# Reshaping a nanobody against a bacterial DNA repair methyltransferase

A tryptophan on a helix of the target is the landmark of this binding site, offering a broad ring to pack against and a nitrogen that can donate a hydrogen bond. The target is a bacterial methylated-DNA--[protein]-cysteine S-methyltransferase, and the binder is a nanobody.

Target sequence: MTDFSEEVYATVQRIPRGRIINYGGVAALVGNPRAARGVGYALSHLPSGTDVPWWRVVNRRGGISTSRFTGTAQTQRAILESEGVEFDDLGHASFERFGWDPYAA

Starting nanobody: QVQLVESGGGLVQAGGSLRLSCAASGYLFNLTFVGWYRQAPGKERELVAGILTARGETYYADSVKGRFTISRDNAKNTVYLQMNSLKPEDTAVYYCAAIVTRLGMRLYWGQGTQVTVSS

Backbone model:
């Protein structure tokens, strides 16, 4: 999985500040559209010293996946809000407004 | 292993200042995020301020914006929270917490330091 994880990290590195993509979107971009869980695993095991913006990857609904680490979910949302991402009352950010289109420009 | 040691808490009069320190046992670049959280009695723990260690980007809760400043000293593996214009509502146990790369993106907590703001 080293090659897959490296492709995930390179892809996620491209996400601009204030933009989001879901786990399945990352999986599709690395050529393995059914590997959304593998994307989650790779982002949970980042190499030391890398500058991978893991917080910009969200679930299919634009929400932050439920985690046993409540502080981690609050932290990811706070970072995205500091980048200008807005969440609705259900805790979802709009892909129409904040989605990253890797094929644009 | 990650160890976080807070210091600098205490009793201060309203309007006063305190500076909290969080010393990390590892190099800060092994931490993707360091934040200060606080918990008042009977309340949930809340993120007060945070810093993304690689990029230096910062976050502040609305309740502390303009009064608190988070900073880091990479040479000392230390993150600071400068708290100015303190109010009785800021009374809480303040915890340093970090997200460590390579360890499943878990939050790792310090022991906490008490901050008490008297009116």
């Amino acid at each position: 999985m080293t090659d897959f994880s490296e492709e995930v990290y390179a892809t996620v590195q491209r996400i601009p500040r204030g933009r989001i993509i879901n786990y399945g979107g990352v999986a599709a971009l690395v050529g393995n559209p059914r590997a959304a869980r593998g994307v989650g695993y790779a982002l949970s095991h980042l190499p030391s010293g890398t500058d991978v913006p893991w917080w910009r990857v969200v679930n299919r609904r634009g929400g932050i996946s439920t985690s046993r680490f409540t502080g981690t979910a609050q932290t990811q949302r706070a970072i995205l809000e500091s980048e200008g991402v807005e969440f609705d009352d259900l805790g979802h950010a709009s892909f129409e407004r904040f989605g990253w289109d890797p094929y644009a420009a | 292993q990650v160890q976080l040691v807070e210091s600098g808490g205490g009793l201060v009069q309203a309007g006063g200042s305190l500076r909290l320190s969080c010393a990390a046992s590892g190099y800060l670049f092994n931490l993707t995020f360091v934040g200060w959280y606080r918990q008042a009695p009977g309340k949930e723990r809340e993120l007060v301020a945070g810093i993304l260690t690689a990029r230096g980007e910062t976050y502040y809760a609305d309740s502390v914006k303009g009064r608190f400043t988070i900073s880091r000293d990479n040479a000392k593996n230390t993150v600071y929270l400068q708290m100015n214009s303190l109010k009785p509502e800021d009374t809480a146990v303040y915890y340093c917490a970090a997200i460590v790369t390579r360890l499943g993106m878990r939050l790792y907590w310090g022991q906490g330091t008490q901050v008490t703001v008297s009116s």

Residues are numbered sequentially along each chain, not by an antibody scheme. Every structure and effect on binding here comes from a computer prediction, not a measurement.

In the starting design, binder residues Thr32, Ile99 and Met105 gather around that tryptophan, target Trp54. The nanobody's binding loops, CDR1, CDR2 and CDR3, also reach the target's Ser44 to Asp51 stretch and its helix bearing Thr75 and Ile79. Each trial makes one substitution in the current lead, the best design so far, and is judged against it.

## Trial 1: Leu52Gln

What happens when a CDR2 leucine becomes a polar glutamine?

Result: The variant is predicted to bind worse, and the starting design remains the current lead. Binder Leu52 rests against target Trp55 and Ile79, whereas the glutamine version cannot be placed reliably. The leucine's branched, nonpolar shape probably suits this greasy patch.

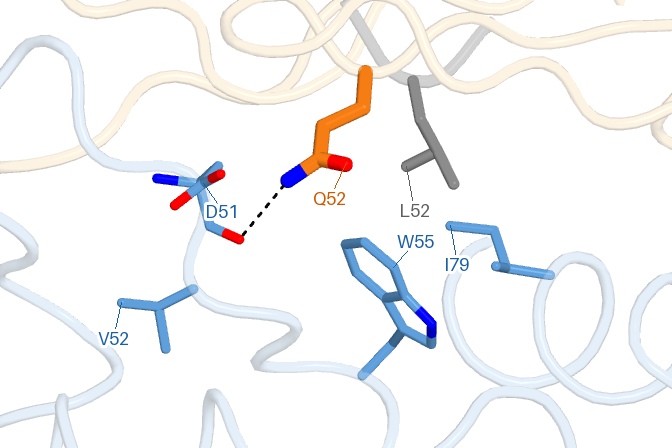
Leu52Gln near target Asp51, Trp55 and Ile79, with the old side chain in gray, the new one in orange and target residues in blue. Throughout, dashed lines are the polar contacts of just the one model drawn; the text counts only contacts that most of the models share.

## Trial 2: Phe29His

How does the design respond to a smaller, more polar ring in CDR1?

Result: Predicted binding is worse, so Phe29 stays. Its backbone hydrogen-bonds to that of target Gly49, while histidine only grazes Ser48 and Gly49. Contacts shift elsewhere too: binder Leu52 loses target Ile79, and binder Tyr59 trades target Ala78 for Ile79 and Glu83. The cost may come from the lost bond or from this wider rearrangement.

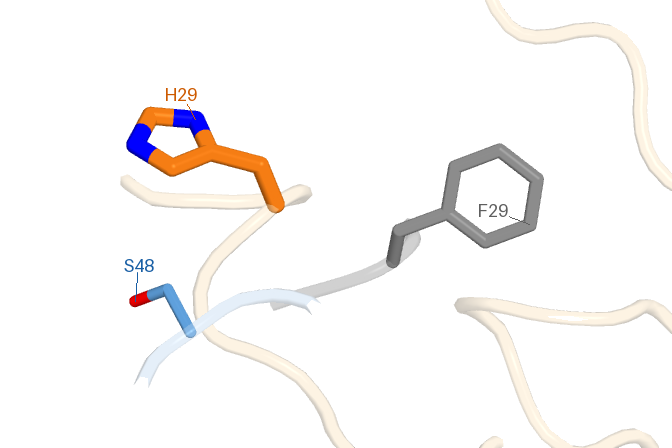
Phe29His beside target Ser48.

## Trial 3: Thr32Trp

What follows when a small CDR1 threonine gives way to tryptophan?

Result: This design is predicted to bind far worse and is dropped. Binder Thr32 both packs against target Trp54 and hydrogen-bonds to it. With tryptophan, no dependable binding arrangement emerges. A likely reading is that the hydroxyl is missed and the double ring lacks room.

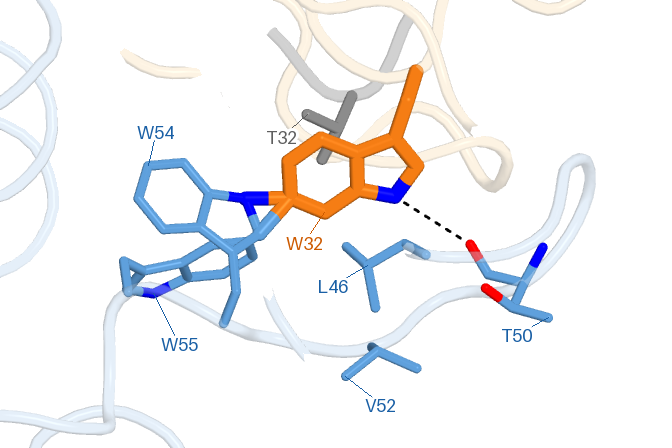
Thr32Trp with target Leu46, Val52, Trp54 and Trp55.

## Trial 4: Gly104Ile

What does a branched side chain do in place of a CDR3 glycine?

Result: Binding is predicted to be much worse, and glycine is retained. Binder Gly104 makes a backbone-to-backbone hydrogen bond with target Ser44, but the isoleucine complex is too uncertain to interpret. Glycine permits close approaches and backbone angles that other residues resist, and the loop may depend on that.

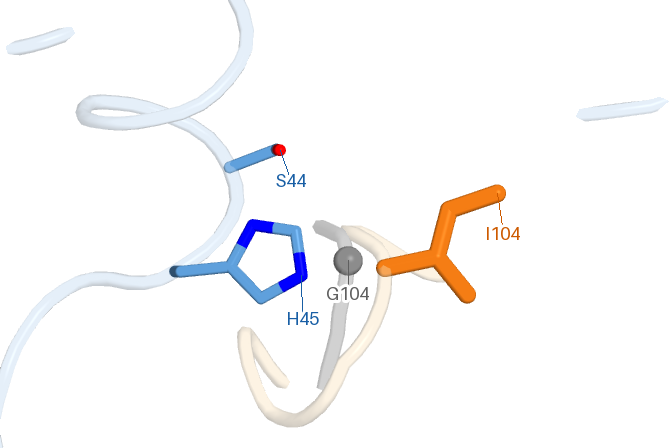
Gly104Ile next to target Ser44 and His45.

## Trial 5: Leu107Phe

How does an aromatic ring compare with leucine late in CDR3?

Result: The variant is predicted to bind better and becomes the current lead. Like the leucine, Phe107 lies against target Gly71 and Thr72. Elsewhere, binder Asn30 gains a hydrogen bond to the backbone of target Leu46, the backbone of binder Gly104 gains one to target His45, and framework Tyr37 meets target Gln74. Binder Arg102 loses its contact with target Pro47. The ring may help by subtly reseating the nanobody.

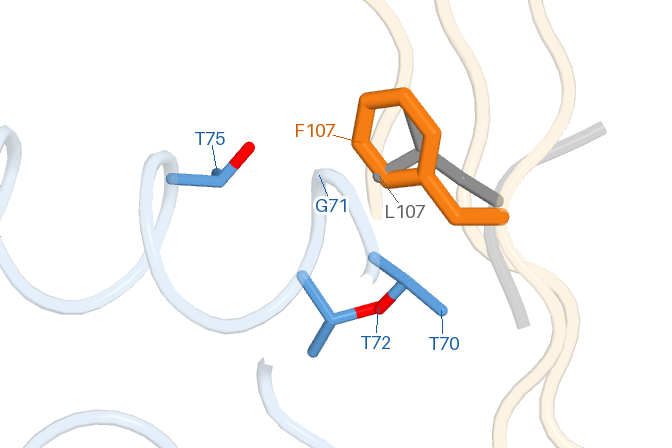
Leu107Phe with target Thr70, Gly71, Thr72 and Thr75.

## Trial 6: Thr101Ile

What if a CDR3 threonine keeps its branching but becomes wholly nonpolar?

Result: The prediction is for far worse binding, so the Phe107 design stands. In it, binder Thr101 nestles against target His45 and Leu46 and hydrogen-bonds to the Leu46 backbone. The isoleucine variant finds no convincing position on the target. Extra hydrocarbon in place of a hydroxyl plausibly fits badly beside that polar backbone.

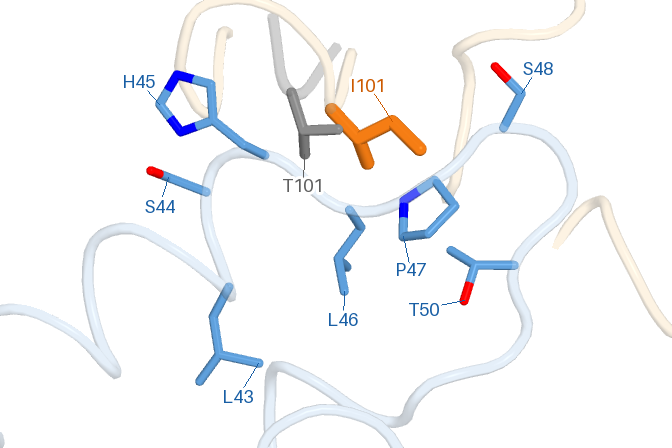
Thr101Ile among target Ser44, His45, Leu46 and Pro47.

## Trial 7: Gly104Thr

How does threonine, smaller and more polar than isoleucine, fare at the CDR3 glycine?

Result: It too is predicted to bind far worse and is set aside. The current lead's Gly104 backbone hydrogen-bonds to target His45, while the variant's placement is unresolved. Both replacements branch close to the backbone, so shape seems a likelier problem than polarity.

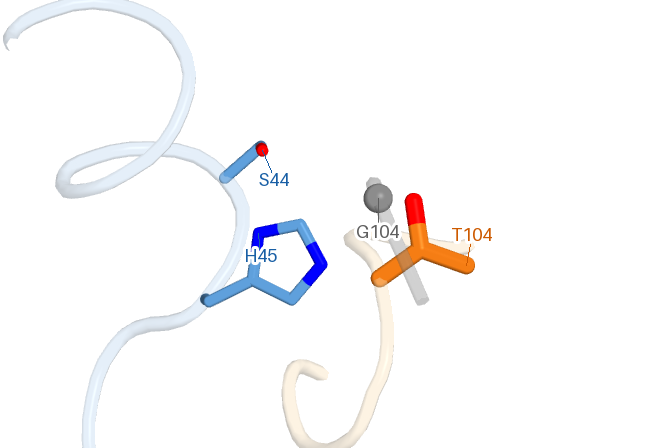
Gly104Thr alongside target Ser44 and His45.

## Trial 8: Phe107Tyr

What comes of adding a hydroxyl to the new CDR3 ring?

Result: Predicted binding becomes much worse, and the current lead is unchanged. Binder Phe107 sits against target Gly71 and Thr72, but tyrosine yields no trustworthy complex. One possibility is that the rigid ring holds its hydroxyl where there is neither room nor a partner for it.

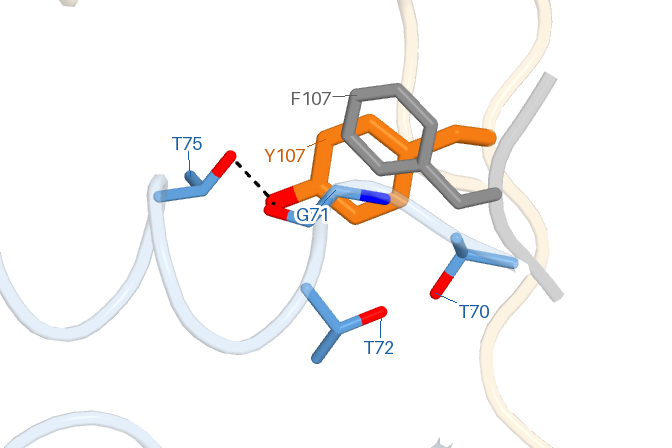
Phe107Tyr near target Thr70, Gly71, Thr72 and Thr75.

## Trial 9: Leu52Met

What happens when the CDR2 leucine is exchanged for another hydrophobic residue?

Result: The methionine design is predicted to bind far worse and is discarded. Leucine touches target Trp55 and Ile79, while methionine keeps only Trp55. Binder Phe33 picks up Ile79, but binder Tyr37 and Tyr59 lose target Gln74 and Ala78, respectively. Together with the glutamine trial, this suggests that leucine's shape matters and greasiness alone is not enough.

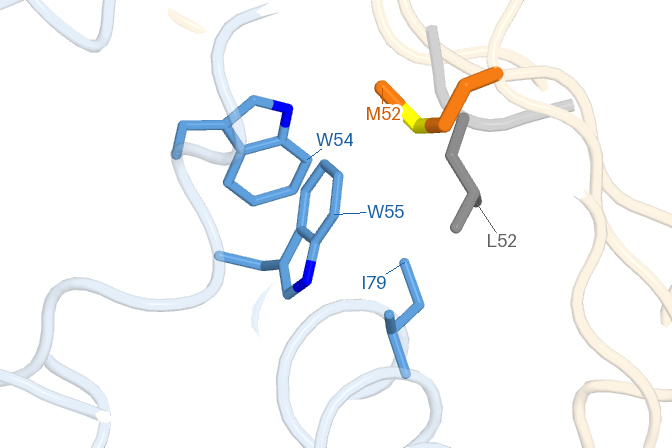
Leu52Met with target Trp54, Trp55 and Ile79.

## Trial 10: Phe33Leu

How does leucine serve in place of a CDR1 phenylalanine?

Result: Far worse binding is predicted, so the ring is kept. Binder Phe33 leans on target Thr75, and the leucine variant cannot be positioned with confidence. A broad, flat side chain may cover this part of the helix in a way that leucine cannot.

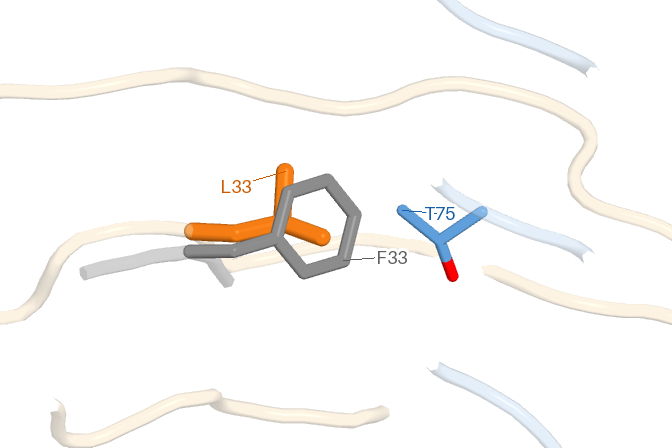
Phe33Leu beside target Thr75.

## Trial 11: Met105Ile

What if a flexible CDR3 methionine becomes a branched isoleucine?

Result: This variant is predicted to bind much worse and goes no further. Binder Met105 lies across target Ser44 and Trp54, whereas isoleucine leaves the binding geometry in doubt. Reaching the tryptophan probably takes a long, pliable chain.

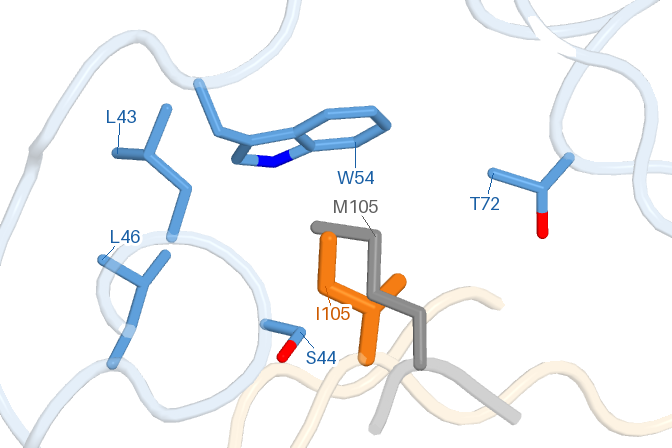
Met105Ile among target Ser44, Leu46, Trp54 and Thr72.

## Trial 12: Leu103Ser

What is the effect of shrinking a CDR3 leucine to a polar serine?

Result: Predicted binding is about the same, and the current lead keeps Leu103. Either side chain only brushes target His45, so there appears to be little packing to lose.

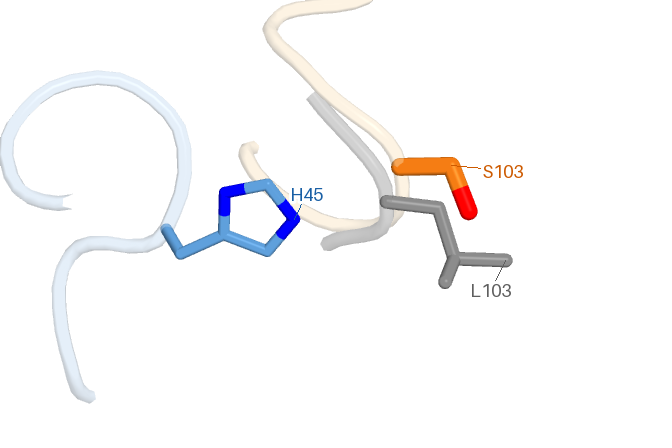
Leu103Ser next to target His45.

## Trial 13: Leu103Tyr

And what does a large aromatic residue do at the same position?

Result: The design is predicted to bind about equally well, and the substitution is not adopted. Tyrosine, like leucine, makes only glancing contact with target His45. Its extra surface apparently finds nothing to engage.

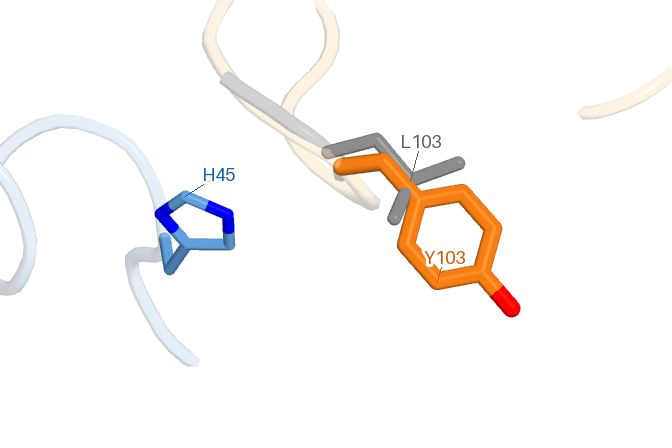
Leu103Tyr near target His45.

## Trial 14: Phe107Gln

How does a flexible, polar glutamine compare with the CDR3 phenylalanine?

Result: Better binding is predicted, and this design takes over as the current lead. Gln107 gives up the ring's packing against target Gly71 but keeps Thr72. It adds a hydrogen bond to target Thr75, and its backbone pairs with that of target Thr70. Nearby, binder Met105 gains backbone-to-backbone hydrogen bonds with target Arg68 and Thr70 and settles against Phe69.

Unlike tyrosine, glutamine can bend to bring its polar tip to a partner. That may suit this threonine-rich surface and let CDR3 lie closer along the target loop.

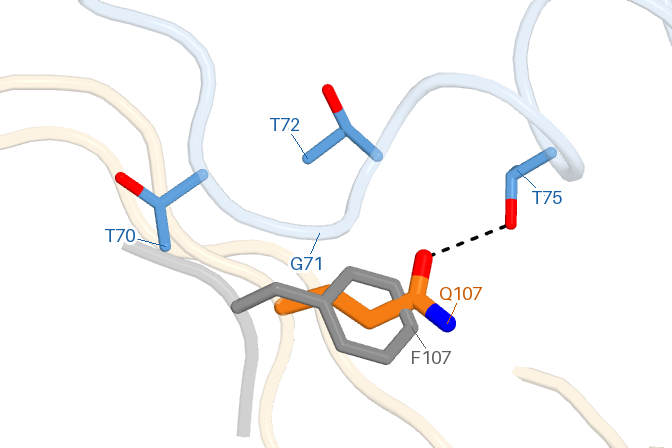
Phe107Gln with target Thr70, Gly71, Thr72 and Thr75.

## Trial 15: Met105Tyr

With Gln107 in place, what does tyrosine do at the CDR3 methionine?

Result: The variant is predicted to bind far worse, so methionine stays. Binder Met105 now fits against target Ser44, Trp54 and Phe69, while its backbone bonds to those of Ser44, Arg68 and Thr70. No reliable complex appears with tyrosine. Since isoleucine also fares badly, the space seems to call for a slender, unbranched chain.

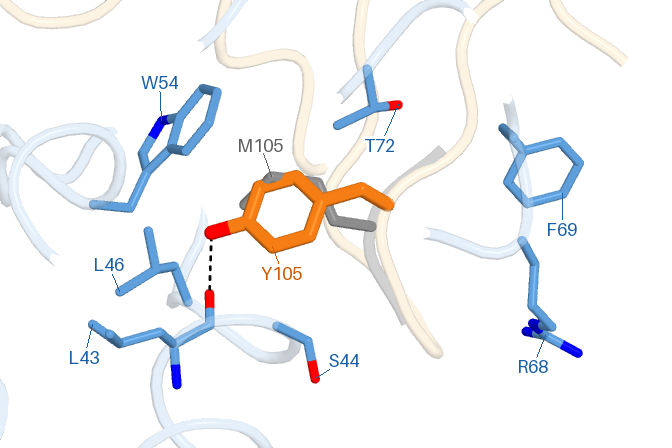
Met105Tyr among target Ser44, Trp54, Arg68 and Phe69.

## Trial 16: Phe29Tyr

What happens when this CDR1 ring gains a hydroxyl?

Result: Predicted binding is essentially unchanged, and Phe29 is retained. In the current lead it rests on target Ser48, which tyrosine only skims. Given the histidine outcome, a six-membered ring may matter more than that particular contact.

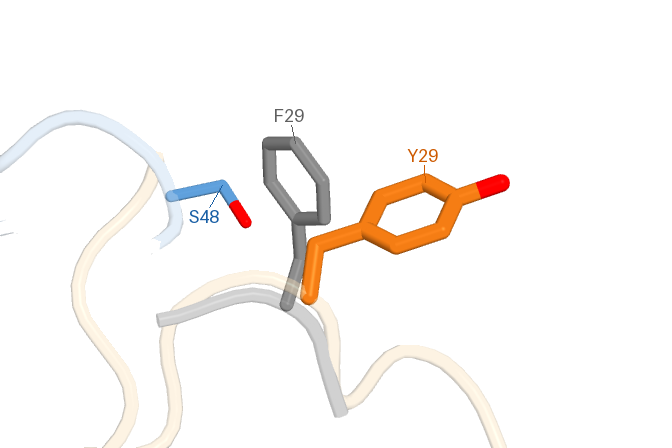
Phe29Tyr beside target Ser48.

## Trial 17: Leu103Ile

What comes of moving the branch point of this CDR3 leucine?

Result: The variant is predicted to bind much as before and is not carried forward. Both residues scarcely reach target His45. Binder Asn30 loses a hydrogen bond to the backbone of target Pro47, with no evident cost.

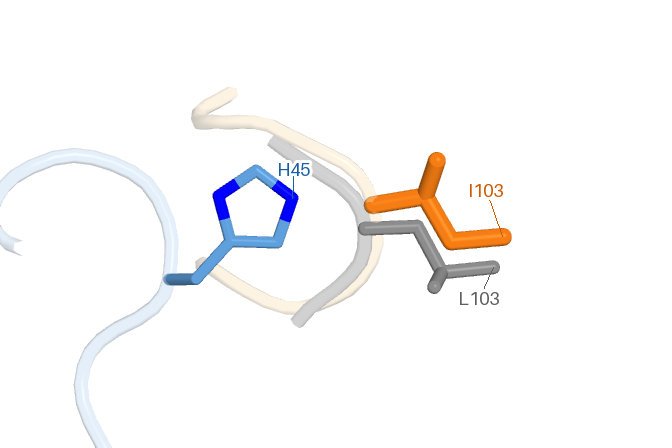
Leu103Ile alongside target His45.

## The final design

The best design is the one from trial 14, and it is predicted to bind far better than the starting nanobody. Its only net substitution is Leu107Gln, reached by way of phenylalanine.

Final nanobody: QVQLVESGGGLVQAGGSLRLSCAASGYLFNLTFVGWYRQAPGKERELVAGILTARGETYYADSVKGRFTISRDNAKNTVYLQMNSLKPEDTAVYYCAAIVTRLGMRQYWGQGTQVTVSS

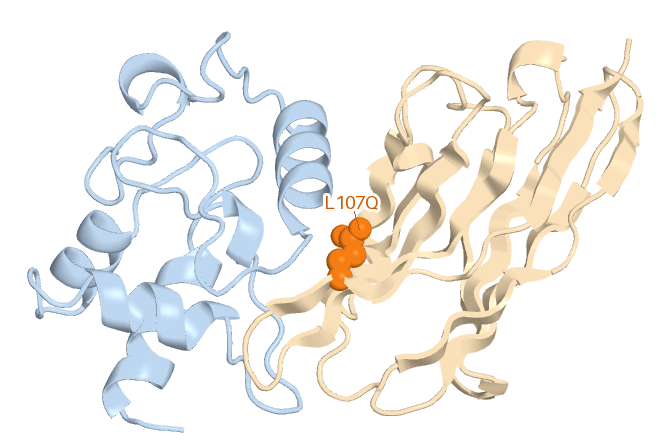
The whole final complex, with the target in pale blue, the binder in pale orange and the Leu107Gln side chain as orange spheres.

## What this target wants from a binder

Around target Trp54, the predictions favor a small hydrogen-bonding threonine at binder position 32 and a slender methionine at 105. Along target Trp55, Thr75 and Ile79, they favor leucine at 52 and phenylalanine at 33. Binder Asn30, Tyr37, Tyr59 and Ile99 also line the interface, though no trial tests them.

CDR3 is modelled as bridging two stretches of the target. Facing Ser44 to Leu46, the preferred binder residues are threonine at 101 and glycine at 104. Facing Arg68 to Thr75, glutamine is the best residue tried at 107, and it comes with backbone pairing between binder and target.

The predictions argue against added bulk at binder positions 32, 101 and 104, tyrosine at 105 or 107, and histidine at 29. Even mild-looking hydrophobic swaps at 33, 52 and 105 carry large predicted costs. Position 103 accepts varied side chains and position 29 accepts tyrosine, but neither offers a predicted gain.